# An antibody Fv against an HNH endonuclease motif protein

The target is an HNH endonuclease signature motif containing protein from Enterobacteriaceae, possibly just one domain of it. The binder is an antibody Fv.

Target sequence: MTKTQIELEEVRDRLTICSGYEWEIYPKNNRYIVSEYGEIYTTIGKGRILKPSVMKSGYIRYNLENGHEYIHRIVSFTFWGDQTEDGLEVDHIDRNKSNNHYTNLRWVTRKENCNNRGRRSKK

Starting binder: VH: EVQLVESGGGLVQPGGSLRLSCAASGFSIKDEIMSWVRQAPGKGLEWVSVIWADGSTNYADSVKGRFTISRHNSKNTLYLQMNSLRAEDTAVYYCAREIPRRTVWGQGTTVTVSS VL: DIVMTQSPSFLSASVGDRVTITCRASQGINKYLAWYQQKPGKAPKLLIYAASNLQSGVPSRFSGSGSGTEFTLTISSLQPEDFATYYCQQFTPDYPPTFGQGTKLEIK

Structure prediction before any mutation:
């Protein structure tokens, strides 16, 4: 049932090559491989791309082996790493809850989100 | 395989211009954060410029007004146009794709600014 | 821009020693910090991302810690192949990625 680390890395690398963008093993559960865009491939069985649920709030959620998880948190954890501390939330930089590309996501506190807009400028 | 290859370096006199290219393969640069980082001989890494996923750009103070980062999505190539070059711009220039867990660096291209 | 200050700039140690390098950010960057190793003539190699996560293929003697403004890279038992220059880099969303000045580690 559980694949070796080498086997998981081979699947990840094939997904990356085929799609033309990065896929990475989900650190909280290595049975799942996550794309830059928030697609999830399950390595369970023959493998397949999972289908998400769009919540009433507009957030996108997956039903994973260990329960329901929001894709913006999954993508942030996978590509930005563990930023969990008391009060941290994952924020959509462009405020579009359907845009879960890792470049649109950041971990913030409520205070930081209110006080500290990004320094990016169009020059 | 995912790869970045820089080119366009060389010897140039002060006040001259040079355009660096960074050809990407194995991924599309369209939605990525791409950067240029340089390293002068015997010195540390210095961030030079970034182009964000939405196309906006930032520059280090030392190069503002002289350097321009751009990309050509159909050629899958990142560029750095360097004008009004100075001796202190002498460095190896790396391009990088900035994904915190999966950052990719090129091999570097050398720019020498000397009389 | 976020300024990263690394210390020490230069470090000499023996094989087997425990080595600690520190990095300070000019403002809070949560855990958006990476550590890189660079050997002469080569591009930098990622060791640690998100302050404490070991990159695949990096030996377990490397570890990272910290949050906010102060961060530490530790090598628990120094090996001959660890001769290199080490850089911290912050990559906070919407801020340009910037580097510490580096720490050159010499092995006796």
């Amino acid at each position: 049932m559980t694949k070796t680390q080498i086997e998981l890395e081979e699947v990840r690398d094939r997904l990356t090559i085929c799609s033309g963008y990065e896929w990475e093993i989900y650190p909280k559960n290595n049975r799942y491989i996550v794309s830059e865009y928030g697609e999830i491939y399950t390595t369970i069985g023959k493998g397949r791309i999972l289908k998400p649920s769009v919540m009433k709030s507009g957030y996108i959620r997956y039903n994973l082996e260990n329960g329901h998880e929001y894709i913006h948190r999954i993508v942030s954890f996978t590509f930005w790493g563990d930023q969990t501390e008391d009060g941290l939330e994952v924020d959509h930089i462009d405020r579009n809850k359907s845009n879960n590309h890792y470049t649109n996501l950041r971990w913030v506190t409520r205070k930081e989100n209110c006080n500290n807009r990004g320094r990016r400028s169009k020059k | 395989e995912v790869q970045l290859v820089e080119s366009g370096g060389g010897l140039v006199q002060p006040g001259g211009s040079l355009r660096l290219s960074c050809a990407a393969s194995g991924f599309s640069i369209k939605d990525e954060i791409m950067s240029w980082v340089r390293q002068a001989p015997g010195k540390g890494l210095e961030w030079v410029s970034v182009i964000w996923a939405d196309g906006s750009t930032n520059y280090a103070d030392s190069v503002k007004g002289r350097f321009t980062i751009s990309r050509h999505n159909s050629k899958n190539t990142l560029y750095l146009q360097m004008n009004s070059l100075r001796a202190e711009d002498t460095a190896v220039y790396y391009c990088a794709r900035e994904i915190p867990r999966r950052t990719v660096w090129g091999q570097g291209t050398t720019v020498t600014v000397s009389s | 821009d976020i300024v990263m200050t690394q210390s020490p700039s230069f470090l000499s140690a023996s094989v087997g020693d425990r080595v600690t390098i520190t990095c300070r950010a000019s403002q809070g960057i949560n855990k958006y910090l990476a550590w890189y190793q660079q050997k002469p003539g080569k591009a930098p190699k990622l060791l640690i991302y998100a302050a404490s996560n070991l990159q695949s293929g990096v030996p377990s003697r490397f570890s990272g810690s910290g949050s906010g403004t102060e961060f530490t890279l530790t090598i628990s038992s120094l090996q001959p192949e660890d001769f290199a220059t080490y850089y911290c880099q912050q990559f906070t969303p919407d801020y340009p990625p910037t580097f510490g000045q580096g720490t050159k580690l010499e092995i006796k």

The site centers on the aromatic residues Phe79, Trp80 and Tyr102. Acidic Glu22, Glu24 and Glu36 lie to one side, and Arg106, Trp107 and a basic tail containing Arg120 to the other.

Binder residues carry H: (heavy) or L: (light) and are numbered sequentially along each chain; unprefixed residues are the target's. Each variant is built on, and compared with, the best design so far, called the template. All structures and outcomes here are computed predictions, untested by experiment.

## H:Arg101His and L:Lys31Asn

H:Arg101, in CDR-H3, forms a salt bridge with Glu24 and hydrogen-bonds to the Ile25 and Thr78 backbones. L:Lys31, in CDR-L1, contacts Gln83 and pairs with Glu85. If both substitutions are introduced, the predicted verdict is severe impairment.

Histidine hydrogen-bonds to Glu24 and meets Phe79, while asparagine bonds to Gln83 and the Asp82 backbone. Both salt bridges disappear, as does L:Tyr32's packing against Gln83, but no single loss can be blamed.

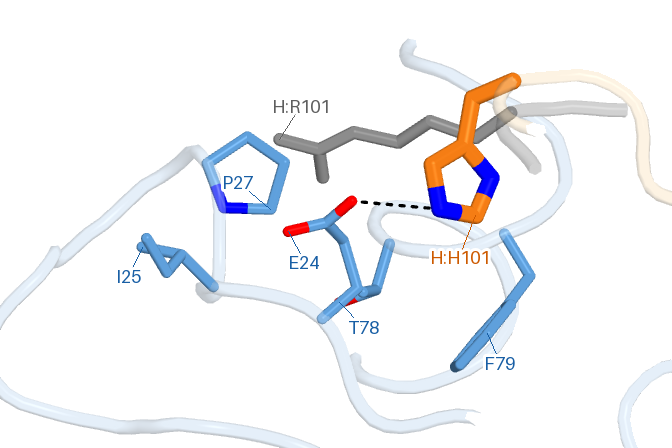
H:Arg101His near Glu24, Thr78 and Phe79, with the old side chain gray, the new one orange and target residues blue. Only one of the repeated predictions is pictured each time, with dashes for its possible hydrogen bonds; the text goes by what most predictions agree on, which may be fewer bonds.

## H:Asp54Asn and L:Ser56Ala

H:Asp54, in CDR-H2, pairs with Arg120, and L:Ser56, in CDR-L2, hydrogen-bonds to Glu9. When this variant is modeled, the complex is greatly destabilized.

No reliable pose emerges. Neutralizing an aspartate that faces the basic tail is a plausible cause, although the serine hydroxyl is also gone.

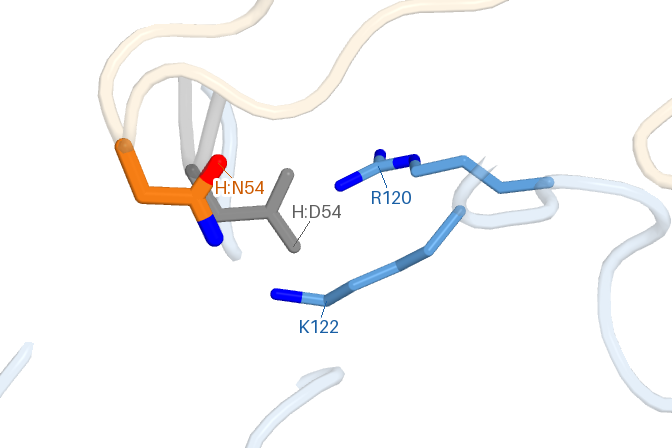
H:Asp54Asn overlaid on the template's pose, beside Arg120 and Lys122.

## L:Tyr32Arg and L:Pro93Ala

L:Tyr32 lies against Trp80, Gln83 and Trp107, hydrogen-bonding to the Trp107 backbone. L:Pro93, in CDR-L3, rests on Trp80 and Arg106. Carrying both substitutions, the binder is predicted to bind far more weakly.

Its position becomes uncertain. Both rings covered Trp80, which a flexible cation and a methyl group probably do poorly.

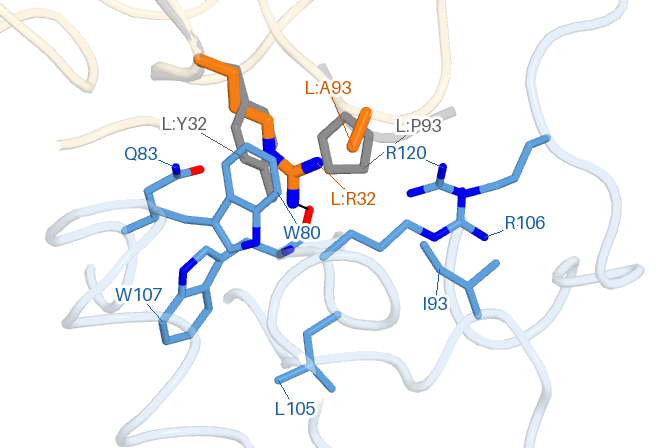
L:Tyr32Arg and L:Pro93Ala around Trp80, Arg106 and Trp107.

## H:Ser56Tyr and H:Arg101Lys

H:Ser56 grazes Arg120, while H:Arg101 engages Glu24 and nearby backbone. Predicted binding under these substitutions is roughly preserved.

Tyrosine finds no lasting partner. Lysine keeps the Glu24 salt bridge without the backbone hydrogen bonds, suggesting that those are dispensable.

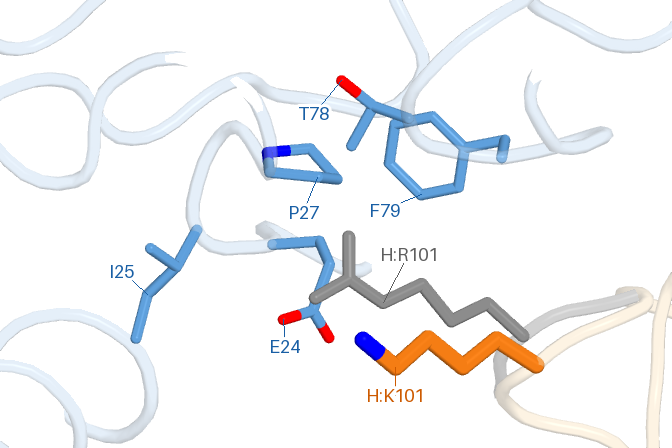
H:Arg101Lys beside Glu24, Ile25 and Thr78.

## L:Tyr32Trp and L:Ala50Val

L:Tyr32 spans Trp80 and Trp107, and L:Ala50 skims Trp80 and Gly81. The pair's computed effect on binding: probable severe impairment.

The binder has no dependable placement. Both side chains grow near Trp80, so crowding is a reasonable inference.

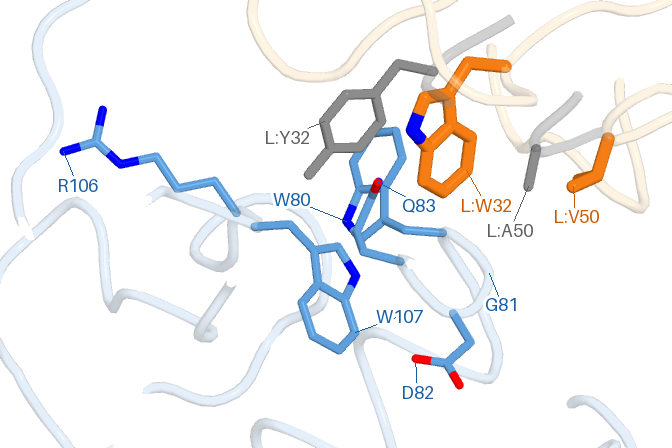
L:Tyr32Trp and L:Ala50Val near Trp80, Gly81 and Trp107.

## L:Ala50Gly and L:Phe91Tyr

L:Ala50 only brushes the target, whereas L:Phe91 leans on Trp80. These substitutions reduce predicted affinity.

Tyrosine still meets Trp80, and glycine makes no stable contact. Elsewhere, H:Glu98 and H:Pro100 lose their hold on Tyr102, perhaps reflecting a shift in CDR-H3.

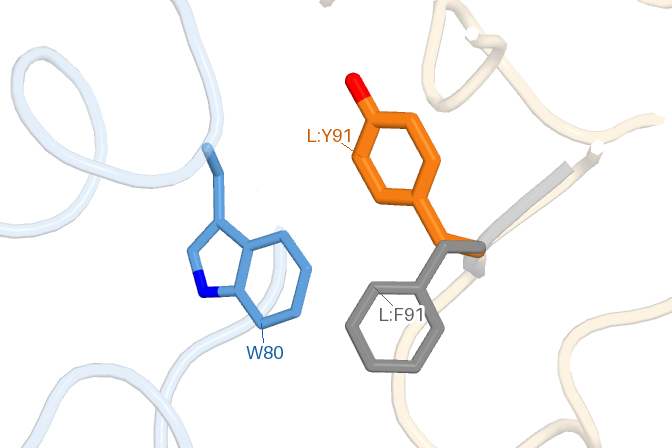
L:Phe91Tyr beside Trp80.

## H:Arg97Leu, H:Pro100Arg and L:Asp94Tyr

H:Arg97 pairs with Glu22, and H:Pro100 nestles against Phe79, Trp80 and Tyr102. L:Asp94 touches Ile93 and Gly118 and pairs with Arg120. If all three are replaced, predicted binding deteriorates sharply.

No credible pose remains. Complementary charges vanish on both flanks and a cation enters the aromatic center; any of these could be responsible.

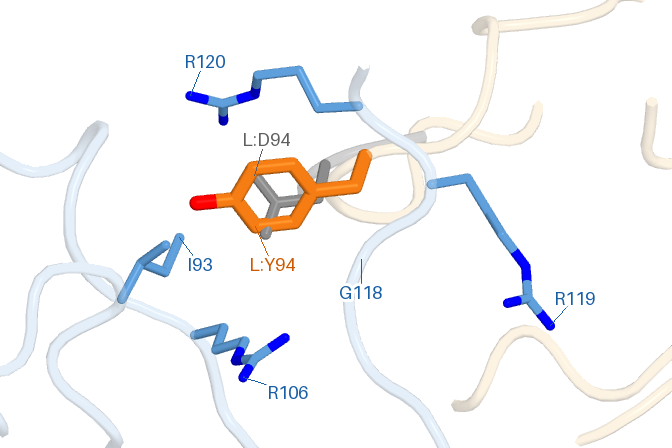
L:Asp94Tyr overlaid on the template's pose, near Ile93, Arg106 and Arg120.

## H:Ile99His and H:Arg101Pro

H:Ile99 contacts Glu22, Phe79 and Tyr102, while H:Arg101 pairs with Glu24. When this variant is modeled, the complex is about as stable as before.

Histidine keeps those neighbors and adds a hydrogen bond to Glu36, and proline rests on Glu24 and Phe79. H:Pro100 slips from Phe79 and Tyr102, so gains and losses may cancel. The template is unchanged.

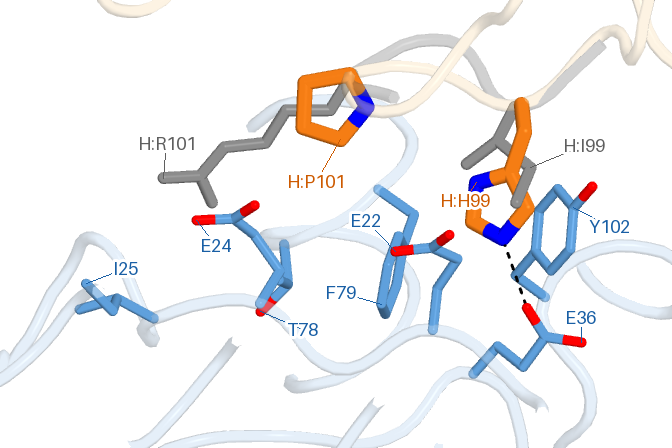
H:Ile99His and H:Arg101Pro among Glu22, Glu24, Glu36, Phe79 and Tyr102.

## L:Thr92Ser

L:Thr92, in CDR-L3, has no persistent target contact. Carrying serine here, the binder improves in predicted binding and becomes the template.

Serine just reaches Trp80. H:Arg102 gains a salt bridge with Asp13, while L:Tyr32 leaves Gln83 and L:Asp94 leaves Ile93. These contacts do not clearly explain the gain; removing a methyl group may let the loop settle differently.

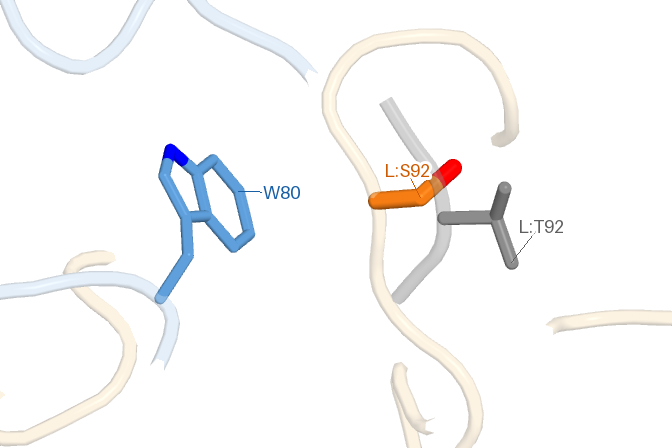
L:Thr92Ser beside Trp80.

## H:Ile99His and L:Asn30His

H:Ile99 sits against Glu22, Phe79 and Tyr102, and L:Asn30 now touches Leu88. Predicted binding under these substitutions is improved, and both are carried forward.

H:His99 hydrogen-bonds to Glu36 while covering Phe79 and Tyr102. L:His30 keeps Leu88 and hydrogen-bonds to Glu112. An imidazole can both pack and donate a hydrogen bond, which probably suits these borders between nonpolar and acidic surface, though neither substitution is isolated. The L:Ser56 bond to Glu9 is lost, apparently at little cost.

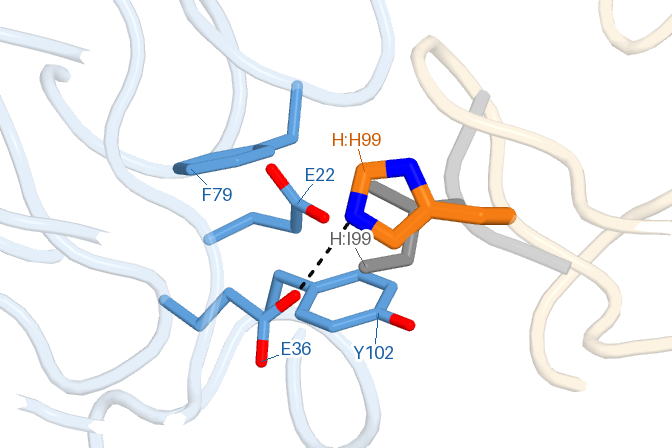
H:Ile99His among Glu22, Glu36, Phe79 and Tyr102.

## H:Ala53Gly, H:Arg101Leu and L:Gln55Ala

H:Ala53 rests on Thr103, and L:Gln55 has no regular partner. H:Arg101 pairs with Glu24, bonds to the Thr78 backbone and now touches Phe79. The trio's computed effect on binding: probable improvement. All three enter the template.

Leucine lies against Glu24 and Phe79, and neighboring H:Arg102 gains a hydrogen bond to the Trp23 backbone. Glycine scarcely reaches Thr103, and alanine stays clear of the target. Nonpolar packing seems able to replace the charge at H:101, although credit cannot be apportioned.

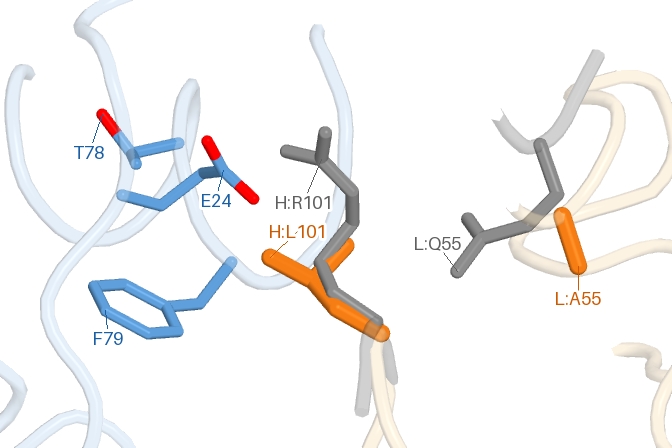
H:Arg101Leu and L:Gln55Ala, shown with Glu24, Thr78 and Phe79.

## H:Leu101Pro, L:His30Tyr and L:Phe91Leu

H:Leu101 contacts Glu24 and Phe79, L:His30 engages Leu88 and Glu112, and L:Phe91 meets Trp80. These substitutions greatly reduce predicted affinity.

Proline retains only Phe79, tyrosine only Leu88, and leucine hardly reaches Trp80. H:Arg102 also loses its Trp23 bond and its packing against Glu22. Since proline was tolerated earlier, the missing Glu112 bond or the accumulated losses are likelier causes.

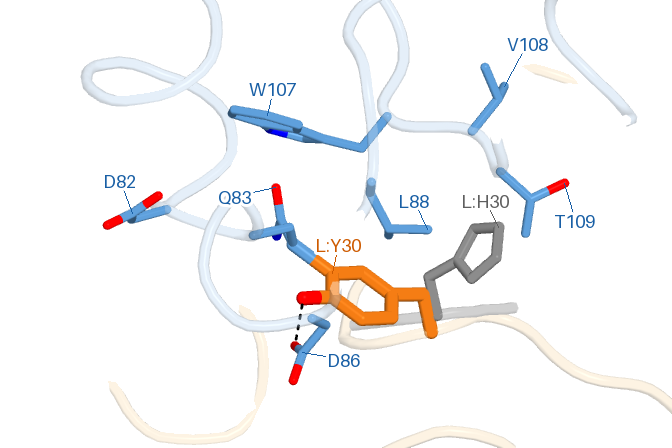
L:His30Tyr near Asp86, Leu88 and Trp107.

## H:Phe27Leu and H:Pro100Leu

H:Phe27, in CDR-H1, grazes Gly20, while H:Pro100 fits against Phe79, Trp80 and Tyr102. If both become leucine, the predicted verdict is severe impairment.

H:Leu27 still grazes Gly20, and H:Leu100 keeps Phe79 and Trp80 but misses Tyr102. New packing by H:Ile33 and L:Pro93 does not compensate. Proline's backbone constraint may matter, though H:Phe27 could also support its own loop.

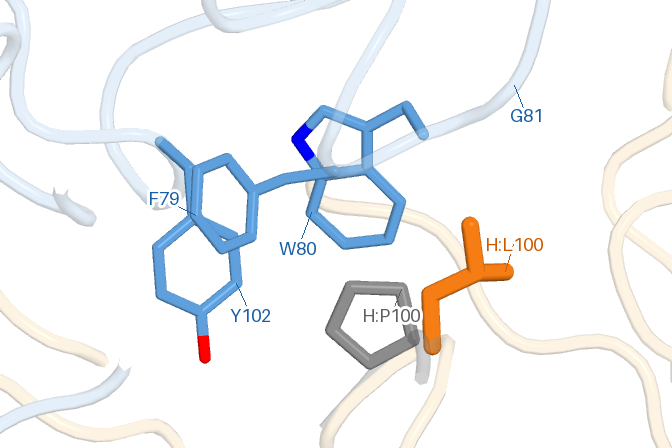
H:Pro100Leu against Phe79, Trp80 and Tyr102.

## H:Asn58Ser, H:Leu101Val and L:Phe91Met

H:Asn58 skims Ser121 and Lys122, H:Leu101 touches Glu24 and Phe79, and L:Phe91 leans on Trp80. When this variant is modeled, the complex is essentially unaffected, and the template stands.

Serine brushes Arg120, valine keeps only Phe79, and methionine makes marginal contact with Trp80. Close packing at L:91 therefore appears negotiable.

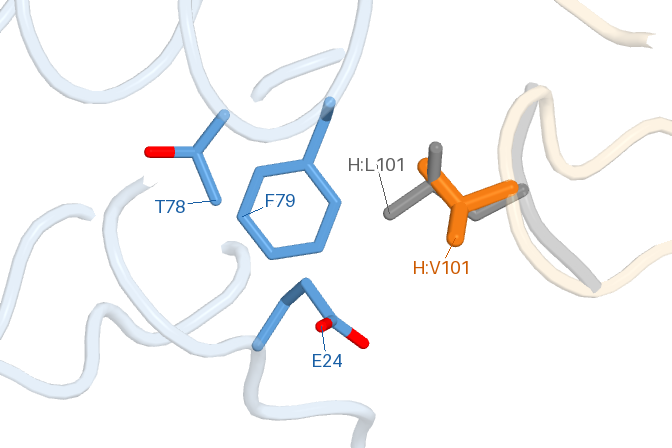
H:Leu101Val near Glu24, Thr78 and Phe79.

## H:Pro100Gln and L:Pro93Gly

H:Pro100 occupies the aromatic center. L:Pro93 contacts Trp80, Ile93 and Arg106, and its backbone hydrogen-bonds to Arg120. Carrying both substitutions, the binder is expected to bind far more weakly.

No trustworthy pose is found. Both CDR3 loops probably lose rigidity along with nonpolar contact.

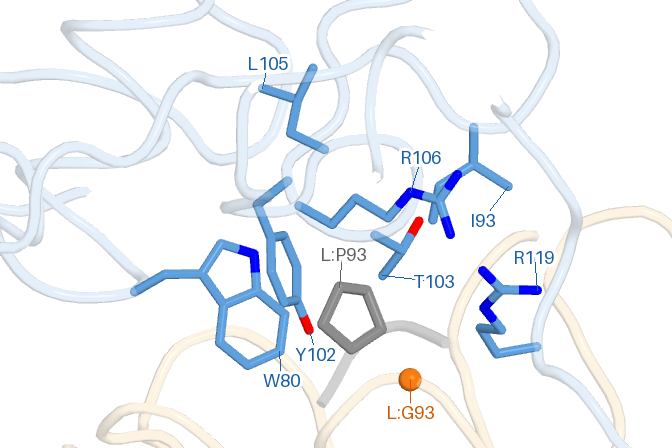
L:Pro93Gly overlaid on the template's pose, near Trp80, Ile93 and Arg106.

## What the target wants from a binder

The best design combines H:Ala53Gly, H:Ile99His, H:Arg101Leu, L:Asn30His, L:Gln55Ala and L:Thr92Ser. It is predicted to bind far better than the starting Fv, with a confidently modeled interface.

Final binder: VH: EVQLVESGGGLVQPGGSLRLSCAASGFSIKDEIMSWVRQAPGKGLEWVSVIWGDGSTNYADSVKGRFTISRHNSKNTLYLQMNSLRAEDTAVYYCAREHPLRTVWGQGTTVTVSS VL: DIVMTQSPSFLSASVGDRVTITCRASQGIHKYLAWYQQKPGKAPKLLIYAASNLASGVPSRFSGSGSGTEFTLTISSLQPEDFATYYCQQFSPDYPPTFGQGTKLEIK

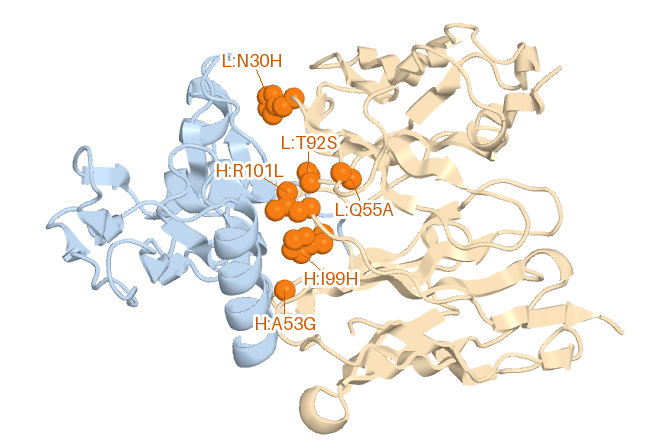
The final complex, with the target pale blue, the binder pale orange and side chains that differ from the start as orange spheres.

The predictions favor closely fitted rings over the aromatic center: H:Pro100 against Phe79, Trp80 and Tyr102, with L:Pro93 and L:Tyr32 around Trp80. Every variant replacing one of these fares far worse, though always alongside other substitutions.

On the flanks, they favor complementary charge: H:Arg97 and H:Arg102 toward Glu22 and Glu24, H:Asp54 toward Arg120, and L:Asp94 and L:Lys31 toward their final partners, Arg106 and Asp86. Histidines at H:99 and L:30 suit the acidic borders at Glu36 and Glu112. H:101 needs no charge and accepts leucine or valine against Phe79, while serine is preferred to threonine at L:92.

The models argue against loosening the CDR3 prolines, adding bulk beside Trp80, and neutralizing the charges that face the basic tail.